# Shaping a nanobody against a response regulator domain

The target is a response regulatory domain-containing protein, possibly just one domain of it. Its site spans a helix bearing Met87, Ile90 and Ile94, a strand from Thr100 to Val103, and nearby residues including Arg75, Tyr107 and Lys115.

Target sequence: MKKILFIEDEAAIHKTLSDALEKEEYEIISALDGEIGLRLAKEKAPDLILLDLVLPKIDGFEVLKSLKANTETERIPVIVLTNLEQMEDIQKAIDLGARTYLVKSNYDLKEVVDKIKKATEEV

Starting nanobody: QLQLVESGGGLVQAGGSMRLSCAASGSVRTSFMGWHRQAPGKQRELVAAILGEQYLYDDSVKGRFTISRDNTKNTVYLQMNSLKVEDTAVYYCARGDPEYGGVRYWGQGTQVTVSS

This is the structural model for those sequences.
């Protein structure tokens, strides 16, 4: 069973996507802020990280930078899943090491789940 | 080392069309291929990208520019239609690192000049 660390502060979005992924037999490790996300990335060694860039405390760009600067977590693929849709934000996330970038408003729930499944199968 | 060489730039009248090519010395089947531009006195900006299966465009070029790739020729294209004077810039092709992320490879750029 593949482990996904989902770093997302909005509880309704977190629950909706986590429930859908658990039906696809993923283990979901939940983090509601970036500080918890960084700790759990090291402690749980997930197979994939889903990262929202808009987070309380430490913003998601800093989380991404920290994940890719730490030898324990740098090889874990990070998929950004966020409502930020400006090309400057997308370019910044890719430059910091995101594997790919999904703008939430461009996809329905089924489409997001399918992209995540494809990404974990390639790992 | 992967090399990217842009071509197809030049002078065009406003309202015209132009296609840029980016020839790569290796595969363009990566998670990121992009076209950036830099106008005089401005910062380099990403205007079009292929990101996984997604095609992304800056609002200033949506509906006018189309990015595409031909994996058999290791080439990425930017089709630019309905060109405006403000599209005048040096256009750069960029490729991401598939393992580590980030933009890793840049071309030398090709000048596009749109005259009124």
């Amino acid at each position: 069973m593949k482990k996904i660390l989902f770093i997302e502060d909005e509880a309704a979005i977190h629950k909706t996507l986590s429930d859908a992924l658990e039906k696809e037999e993923y283990e979901i490790i939940s983090a509601l802020d970036g500080e918890i996300g960084l700790r759990l990335a090291k402690e749980k060694a997930p197979d994939l990280i889903l990262l929202d860039l808009v987070l309380p405390k430490i913003d998601g760009f800093e989380v991404l930078k920290s994940l890719k600067a730490n030898t324990e977590t740098e090889r874990i693929p990070v998929i950004v899943l966020t409502n930020l849709e400006q090309m400057e934000d997308i370019q910044k996330a890719i430059d910091l090491g995101a594997r790919t970038y999904l703008v939430k408003s461009n996809y329905d729930l089924k489409e997001v789940v399918d992209k995540i499944k494809k990404a974990t199968e390639e790992v | 080392q992967l090399q990217l060489v842009e071509s197809g730039g030049g002078l065009v009248q406003a309202g015209g069309s132009m296609r840029l090519s980016c020839a790569a010395s290796g595969s363009v089947r990566t998670s990121f291929m992009g076209w950036h531009r830099q106008a005089p006195g401005k910062q380099r900006e990403l205007v079009a990208a292929i990101l996984g299966e997604q095609y992304l465009y800056d609002d200033s070029v949506k509906g006018r520019f189309t990015i595409s790739r031909d994996n058999t020729k290791n080439t990425v294209y930017l089709q630019m239609n309905s060109l405006k004077v403000e599209d005048t810039a040096v256009y750069y092709c960029a490729r991401g690192d598939p393992e580590y992320g980030g933009v890793r490879y840049w071309g030398q750029g090709t000048q596009v000049t749109v005259s009124s």

Numbering is sequential along each chain and follows no antibody scheme. All structures and outcomes here are computed predictions, not measurements.

## L51Y

Problem: Binder Leu51 sits in CDR2. What happens with tyrosine there?

Solution: L51Y ranks worse than the start. Leucine rests against target Ile94 and Tyr101, whereas this candidate cannot be placed reliably, perhaps because the ring is too bulky.

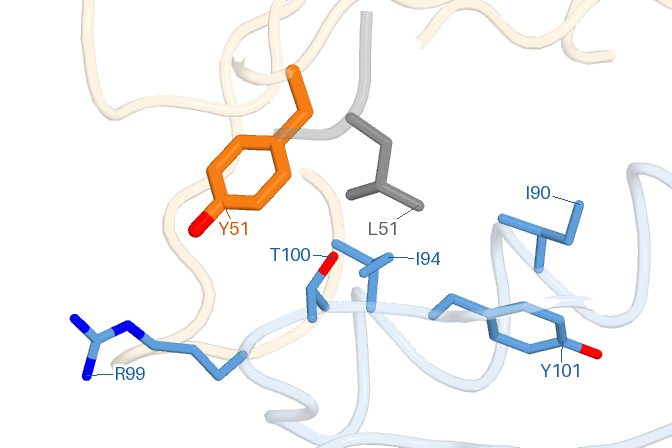
L51Y overlaid on the earlier pose, with the old side chain gray, the new one orange, and target residues including Ile94 and Tyr101 blue. Dashes in these pictures mark polar contacts in a single prediction; only those that persist from model to model count as bonds in the text.

## G101V

Problem: How does valine fare at binder Gly101 in CDR3?

Solution: G101V is computed to be unfavorable. Glycine grazes target Ile94, Gly97 and Ala98. Valine leaves the pose uncertain, possibly by restricting the loop.

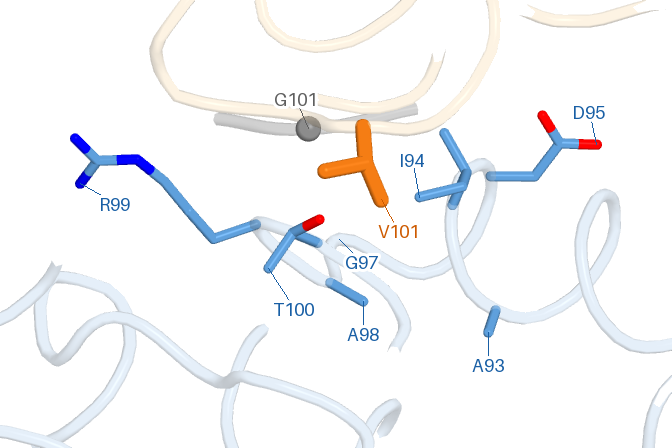
G101V overlaid on the earlier pose, near target Ile94, Gly97 and Ala98.

## V103H

Problem: What does histidine do at binder Val103 in CDR3?

Solution: The modelled interaction gets weaker. Valine only brushes target Ile94 and Asp95, and histidine yields no dependable pose to explain the decline.

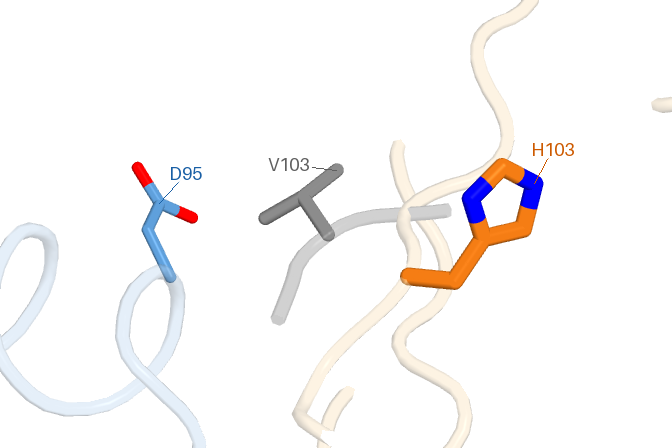
V103H overlaid on the earlier pose, beside target Asp95.

## Q54M

Problem: What follows when methionine replaces binder Gln54 in CDR2?

Solution: The modelled interface deteriorates. Glutamine hydrogen-bonds to target Tyr107 and the Tyr101 backbone. Methionine lacks that amide, which may be why no clear pose emerges.

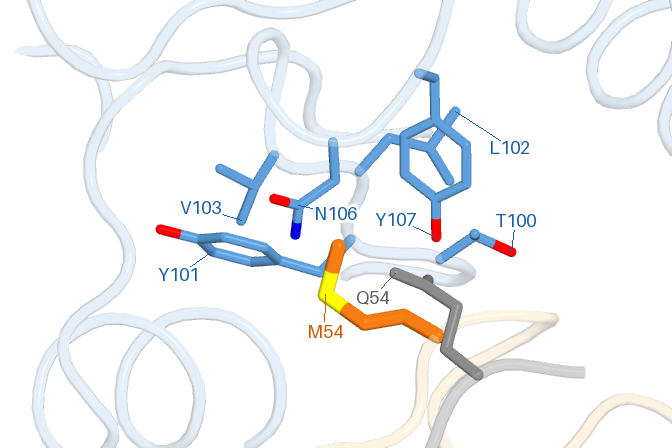
Q54M with target Tyr101 and Tyr107.

## L51N

Problem: How does polar asparagine compare with binder Leu51?

Solution: L51N ranks worse, so the start remains the current lead. Its placement is uncertain, but an amide probably suits target Ile94 and Tyr101 less than leucine's hydrocarbon does.

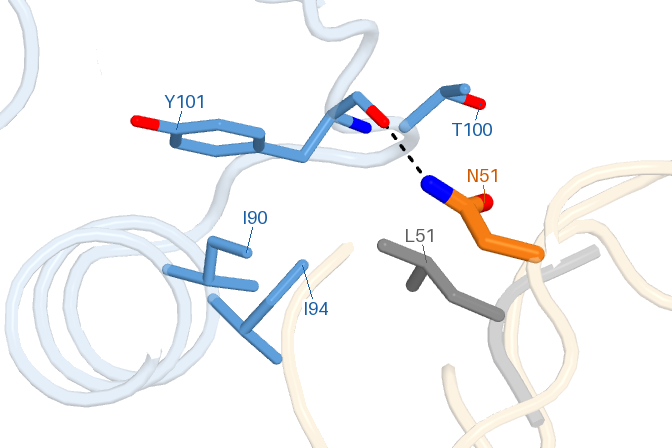
L51N with target Ile94 and Tyr101.

## G52D

Problem: What does a negative charge do at binder Gly52 in CDR2?

Solution: The modelled interaction gets stronger, and G52D becomes the current lead. Glycine has no lasting contact, while aspartate lies against target Thr100 and forms a salt bridge and a backbone hydrogen bond with Lys115. This pairing probably outweighs binder Glu53 losing its own bridge to that lysine.

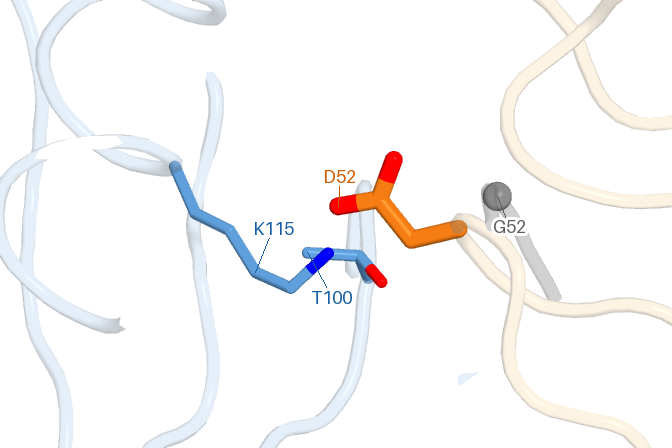
G52D with target Thr100 and Lys115.

## L51I

Problem: What happens when binder Leu51 becomes its isomer, isoleucine?

Solution: The modelled interface improves, and L51I is kept. Isoleucine gives up target Ile94 but retains Thr100 and Tyr101. Its shape may seat its neighbours better: binder Asp52 and Gln54 gain backbone hydrogen bonds with target Tyr107 and Val103 respectively, and binder Glu53 recovers its salt bridge.

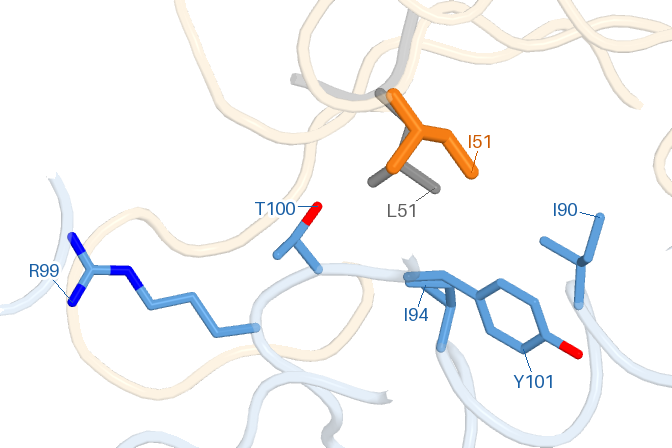
L51I with target Ile94, Thr100 and Tyr101.

## V103I

Problem: How does isoleucine fare at binder Val103?

Solution: V103I ranks about the same and is not adopted. A glancing touch on target Ile94 becomes closer packing, without evident benefit.

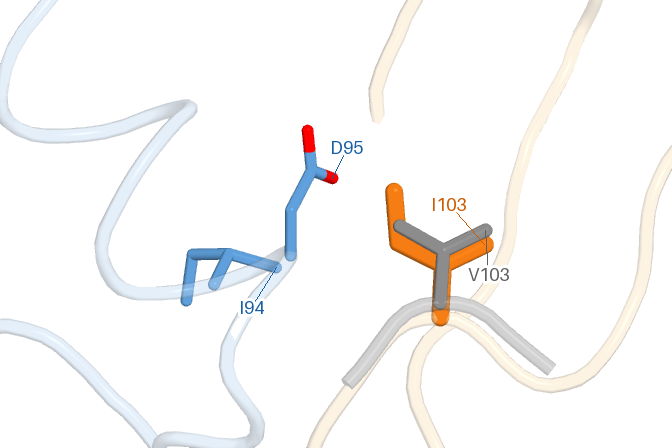
V103I with target Ile94 and Asp95.

## Y100D

Problem: What does aspartate do at binder Tyr100 in CDR3?

Solution: The ranking is essentially unchanged, and the current lead stays. Tyrosine hydrogen-bonds with target Lys68 and Arg75, while aspartate finds no stable partner. Those bonds may be dispensable, or offset by new packing elsewhere.

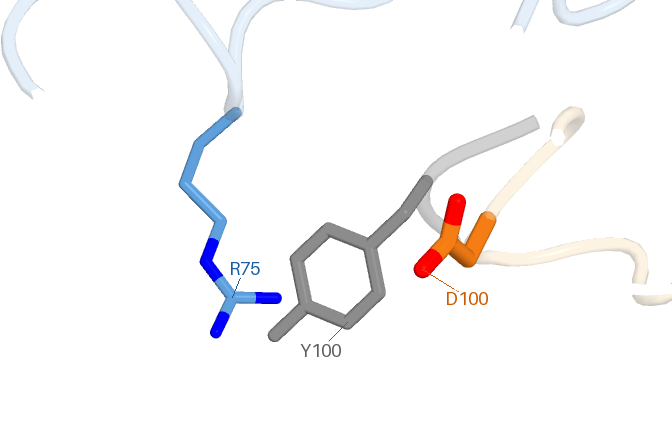
Y100D with target Arg75.

## I51L/Y100T

Problem: What if binder position 51 returns to leucine while Tyr100 becomes threonine?

Solution: The pair is computed to be unfavorable. Threonine still touches target Arg75 but lacks tyrosine's hydrogen bonds. Leucine regains target Ile94, while the backbone bonds that arrived with isoleucine disappear. Undoing L51I plausibly contributes, though threonine's share is unknown.

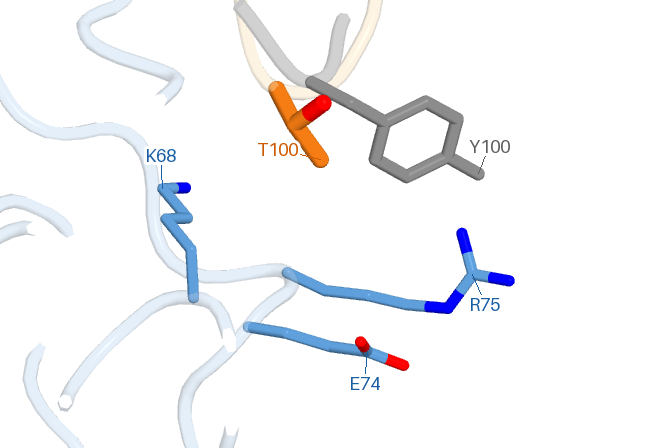
Y100T with target Lys68, Glu74 and Arg75.

## M33V/L56F

Problem: How does valine at binder Met33 in CDR1 combine with phenylalanine at Leu56 in CDR2?

Solution: This candidate ranks better, and both changes carry forward. Leucine only skims the target, whereas phenylalanine settles against target Met87, Ile90 and Val103. Neither residue at binder position 33 makes steady contact. Covering the hydrophobic patch is a plausible explanation, but neither change is tested alone.

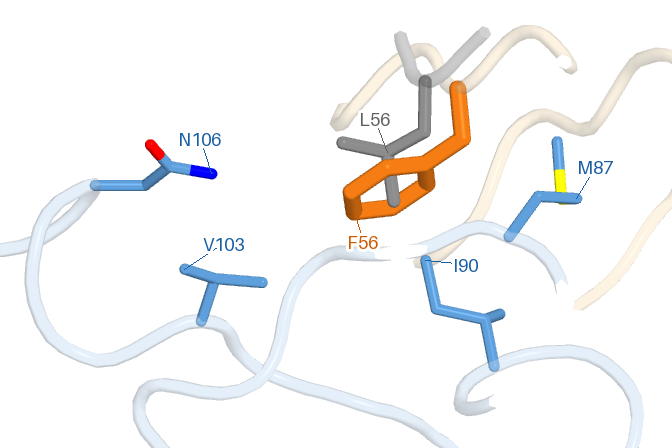
L56F with target Met87, Ile90 and Val103.

## G102P

Problem: What does proline do at binder Gly102 in CDR3?

Solution: G102P weakens the modelled interaction. Proline contacts target Ile94, Gly97 and Ala98 but loses glycine's backbone hydrogen bond with Ala98. Its rigid ring and missing amide hydrogen may be responsible.

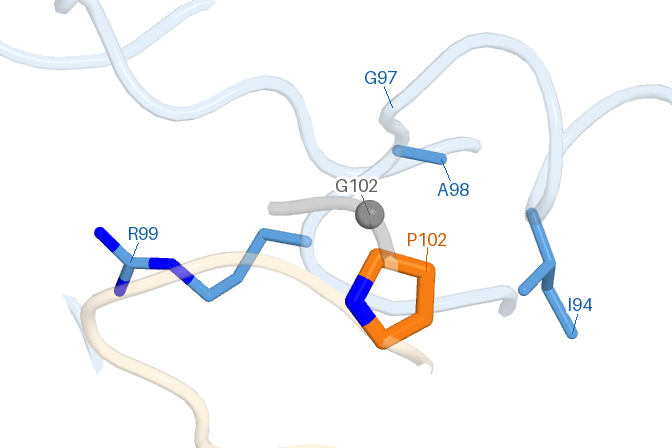
G102P with target Ile94, Gly97 and Ala98.

## Q54V

Problem: How does valine compare with binder Gln54?

Solution: With Q54V, the modelled interface deteriorates. In the current lead, glutamine hydrogen-bonds to target Asn106, Tyr107 and the backbones of Tyr101 and Val103. Valine merely leans on target Lys115, apparently a poor exchange for that network.

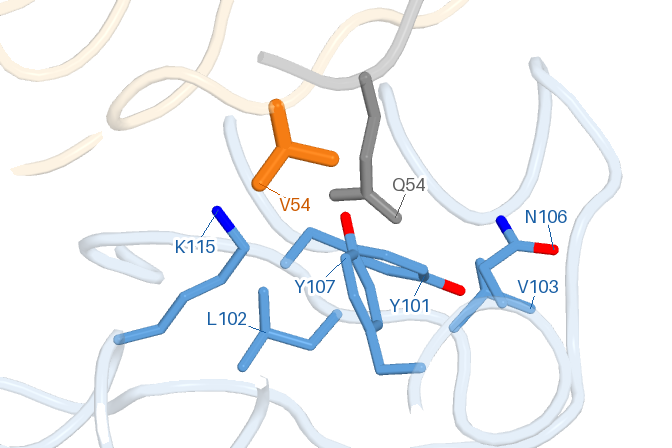
Q54V with target Tyr101, Val103, Asn106, Tyr107 and Lys115.

## D52G/Q54M

Problem: What if binder Asp52 reverts to glycine while Gln54 becomes methionine?

Solution: The candidate ranks far worse. Glycine scarcely reaches target Thr100, methionine lies against target Leu102, Tyr107 and Lys115, and the pose shifts. Both positions lose their polar bonds, and both losses probably matter.

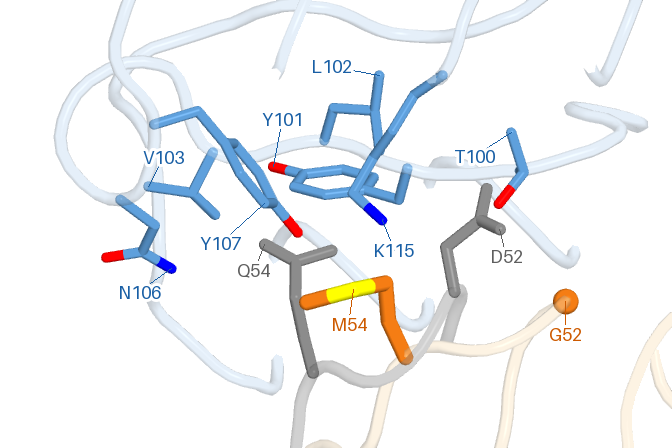
D52G/Q54M with target Thr100, Leu102, Tyr107 and Lys115.

## S31H

Problem: What happens with histidine at binder Ser31 in CDR1?

Solution: The modelled interaction holds about level, so serine stays. Histidine turns a faint contact with target Arg99 into packing, but binder Glu53 loses its salt bridge. The effects may cancel.

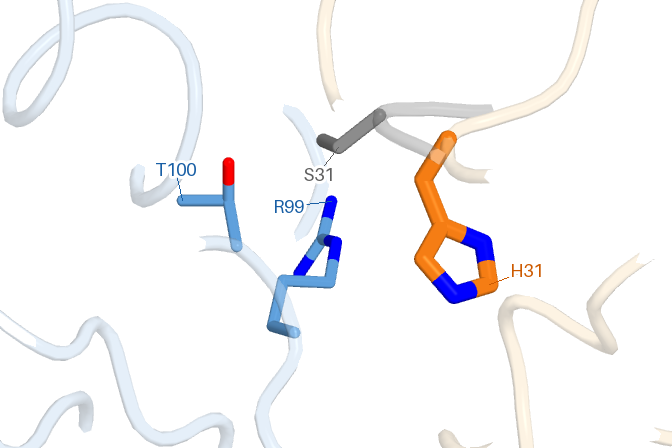
S31H with target Arg99 and Thr100.

## D52Y

Problem: How does tyrosine fare at binder Asp52?

Solution: The modelled interaction gets much weaker. Tyrosine rests on target Arg99, Thr100 and Glu122, giving up aspartate's salt bridge to Lys115 and hydrogen bonds with Thr100, Tyr107 and Lys115. A compact acid seems better suited beside this lysine.

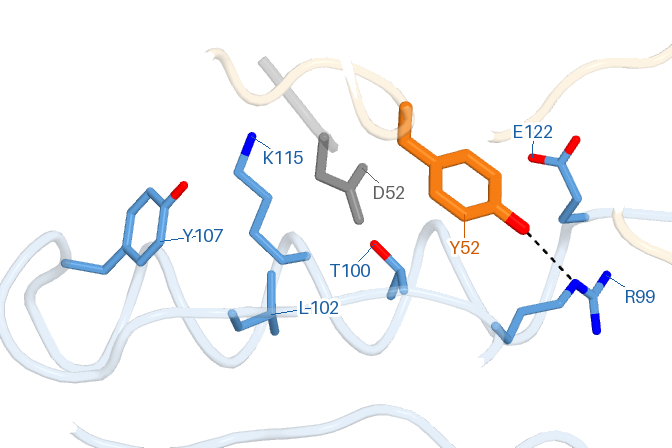
D52Y with target Arg99, Thr100, Lys115 and Glu122.

## F32Y/F56Y

Problem: What follows from adding hydroxyls to binder Phe32 in CDR1 and Phe56?

Solution: Together they are computed to be unfavorable. Binder Tyr32 keeps the contact with target Ile94. Binder Tyr56 stays on target Met87 and Ile90, leaves Val103 and hydrogen-bonds to the Tyr101 backbone, while binder Gln54 loses its bonds to that strand. The hydroxyl may compete with glutamine, though neither change is isolated.

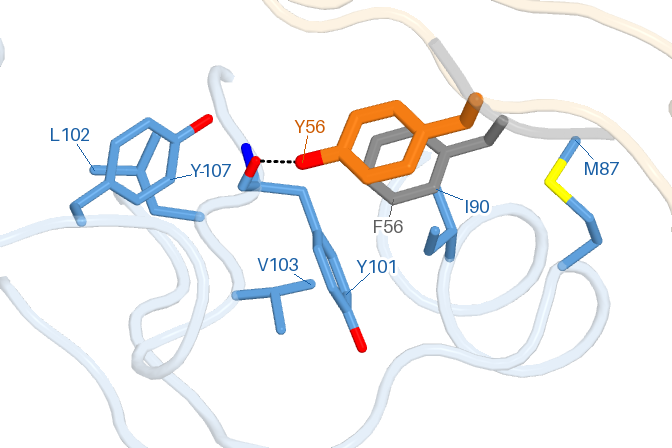
F56Y with target Met87, Ile90, Tyr101 and Val103.

## Q54F/G102V

Problem: How does phenylalanine at binder Gln54 combine with valine at Gly102?

Solution: The modelled interface deteriorates sharply. Both original residues hydrogen-bond to the target's backbone, and disrupting those bonds could explain the drop. With no trustworthy pose, the cause and each change's share remain uncertain.

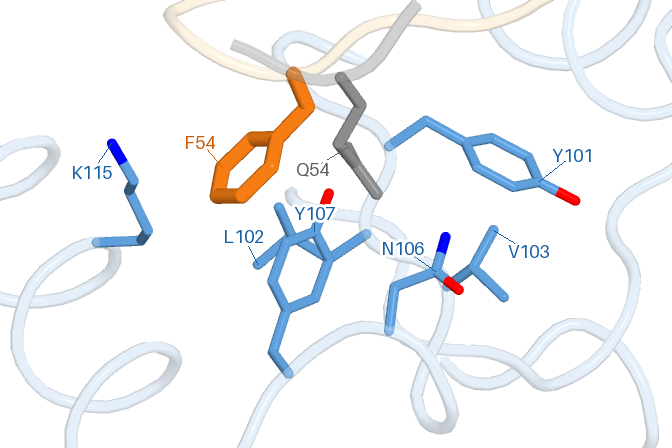
Q54F with target Tyr101, Val103, Asn106 and Tyr107.

## M33V/L51I/G52D/L56F

The best design carries these four changes and ranks far better than the start. Its interface is predicted with moderate confidence.

Final nanobody: QLQLVESGGGLVQAGGSMRLSCAASGSVRTSFVGWHRQAPGKQRELVAAIIDEQYFYDDSVKGRFTISRDNTKNTVYLQMNSLKVEDTAVYYCARGDPEYGGVRYWGQGTQVTVSS

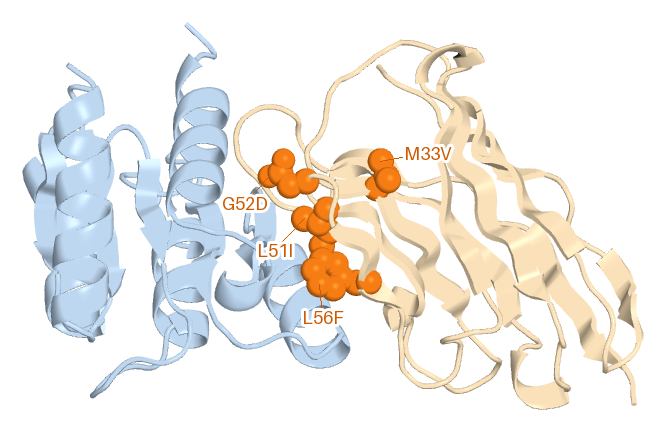
The final complex, with the target pale blue, the binder pale orange and the changed side chains as orange spheres.

## What this target wants

The predictions favor an interface centred on CDR2. Binder Asp52 supplies a compact acid for target Lys115, supported by binder Glu53, while binder Gln54 offers an amide to the target's strand backbone. Isoleucine is the preferred residue among those tried at position 51. Binder Phe56, introduced alongside Val33, covers target Met87, Ile90 and Val103.

Around this core, binder Phe32 and Leu46 provide nonpolar contact with the target's helix, and binder Gly102 pairs its backbone with target Ala98.

The predictions argue against nonpolar replacements for binder Gln54, glycine or tyrosine at 52, tyrosine or asparagine at 51, and paired tyrosines at 32 and 56. In CDR3, they disfavor valine at 101, proline at 102 and histidine at 103. Added packing appears useful only when CDR2's polar network survives.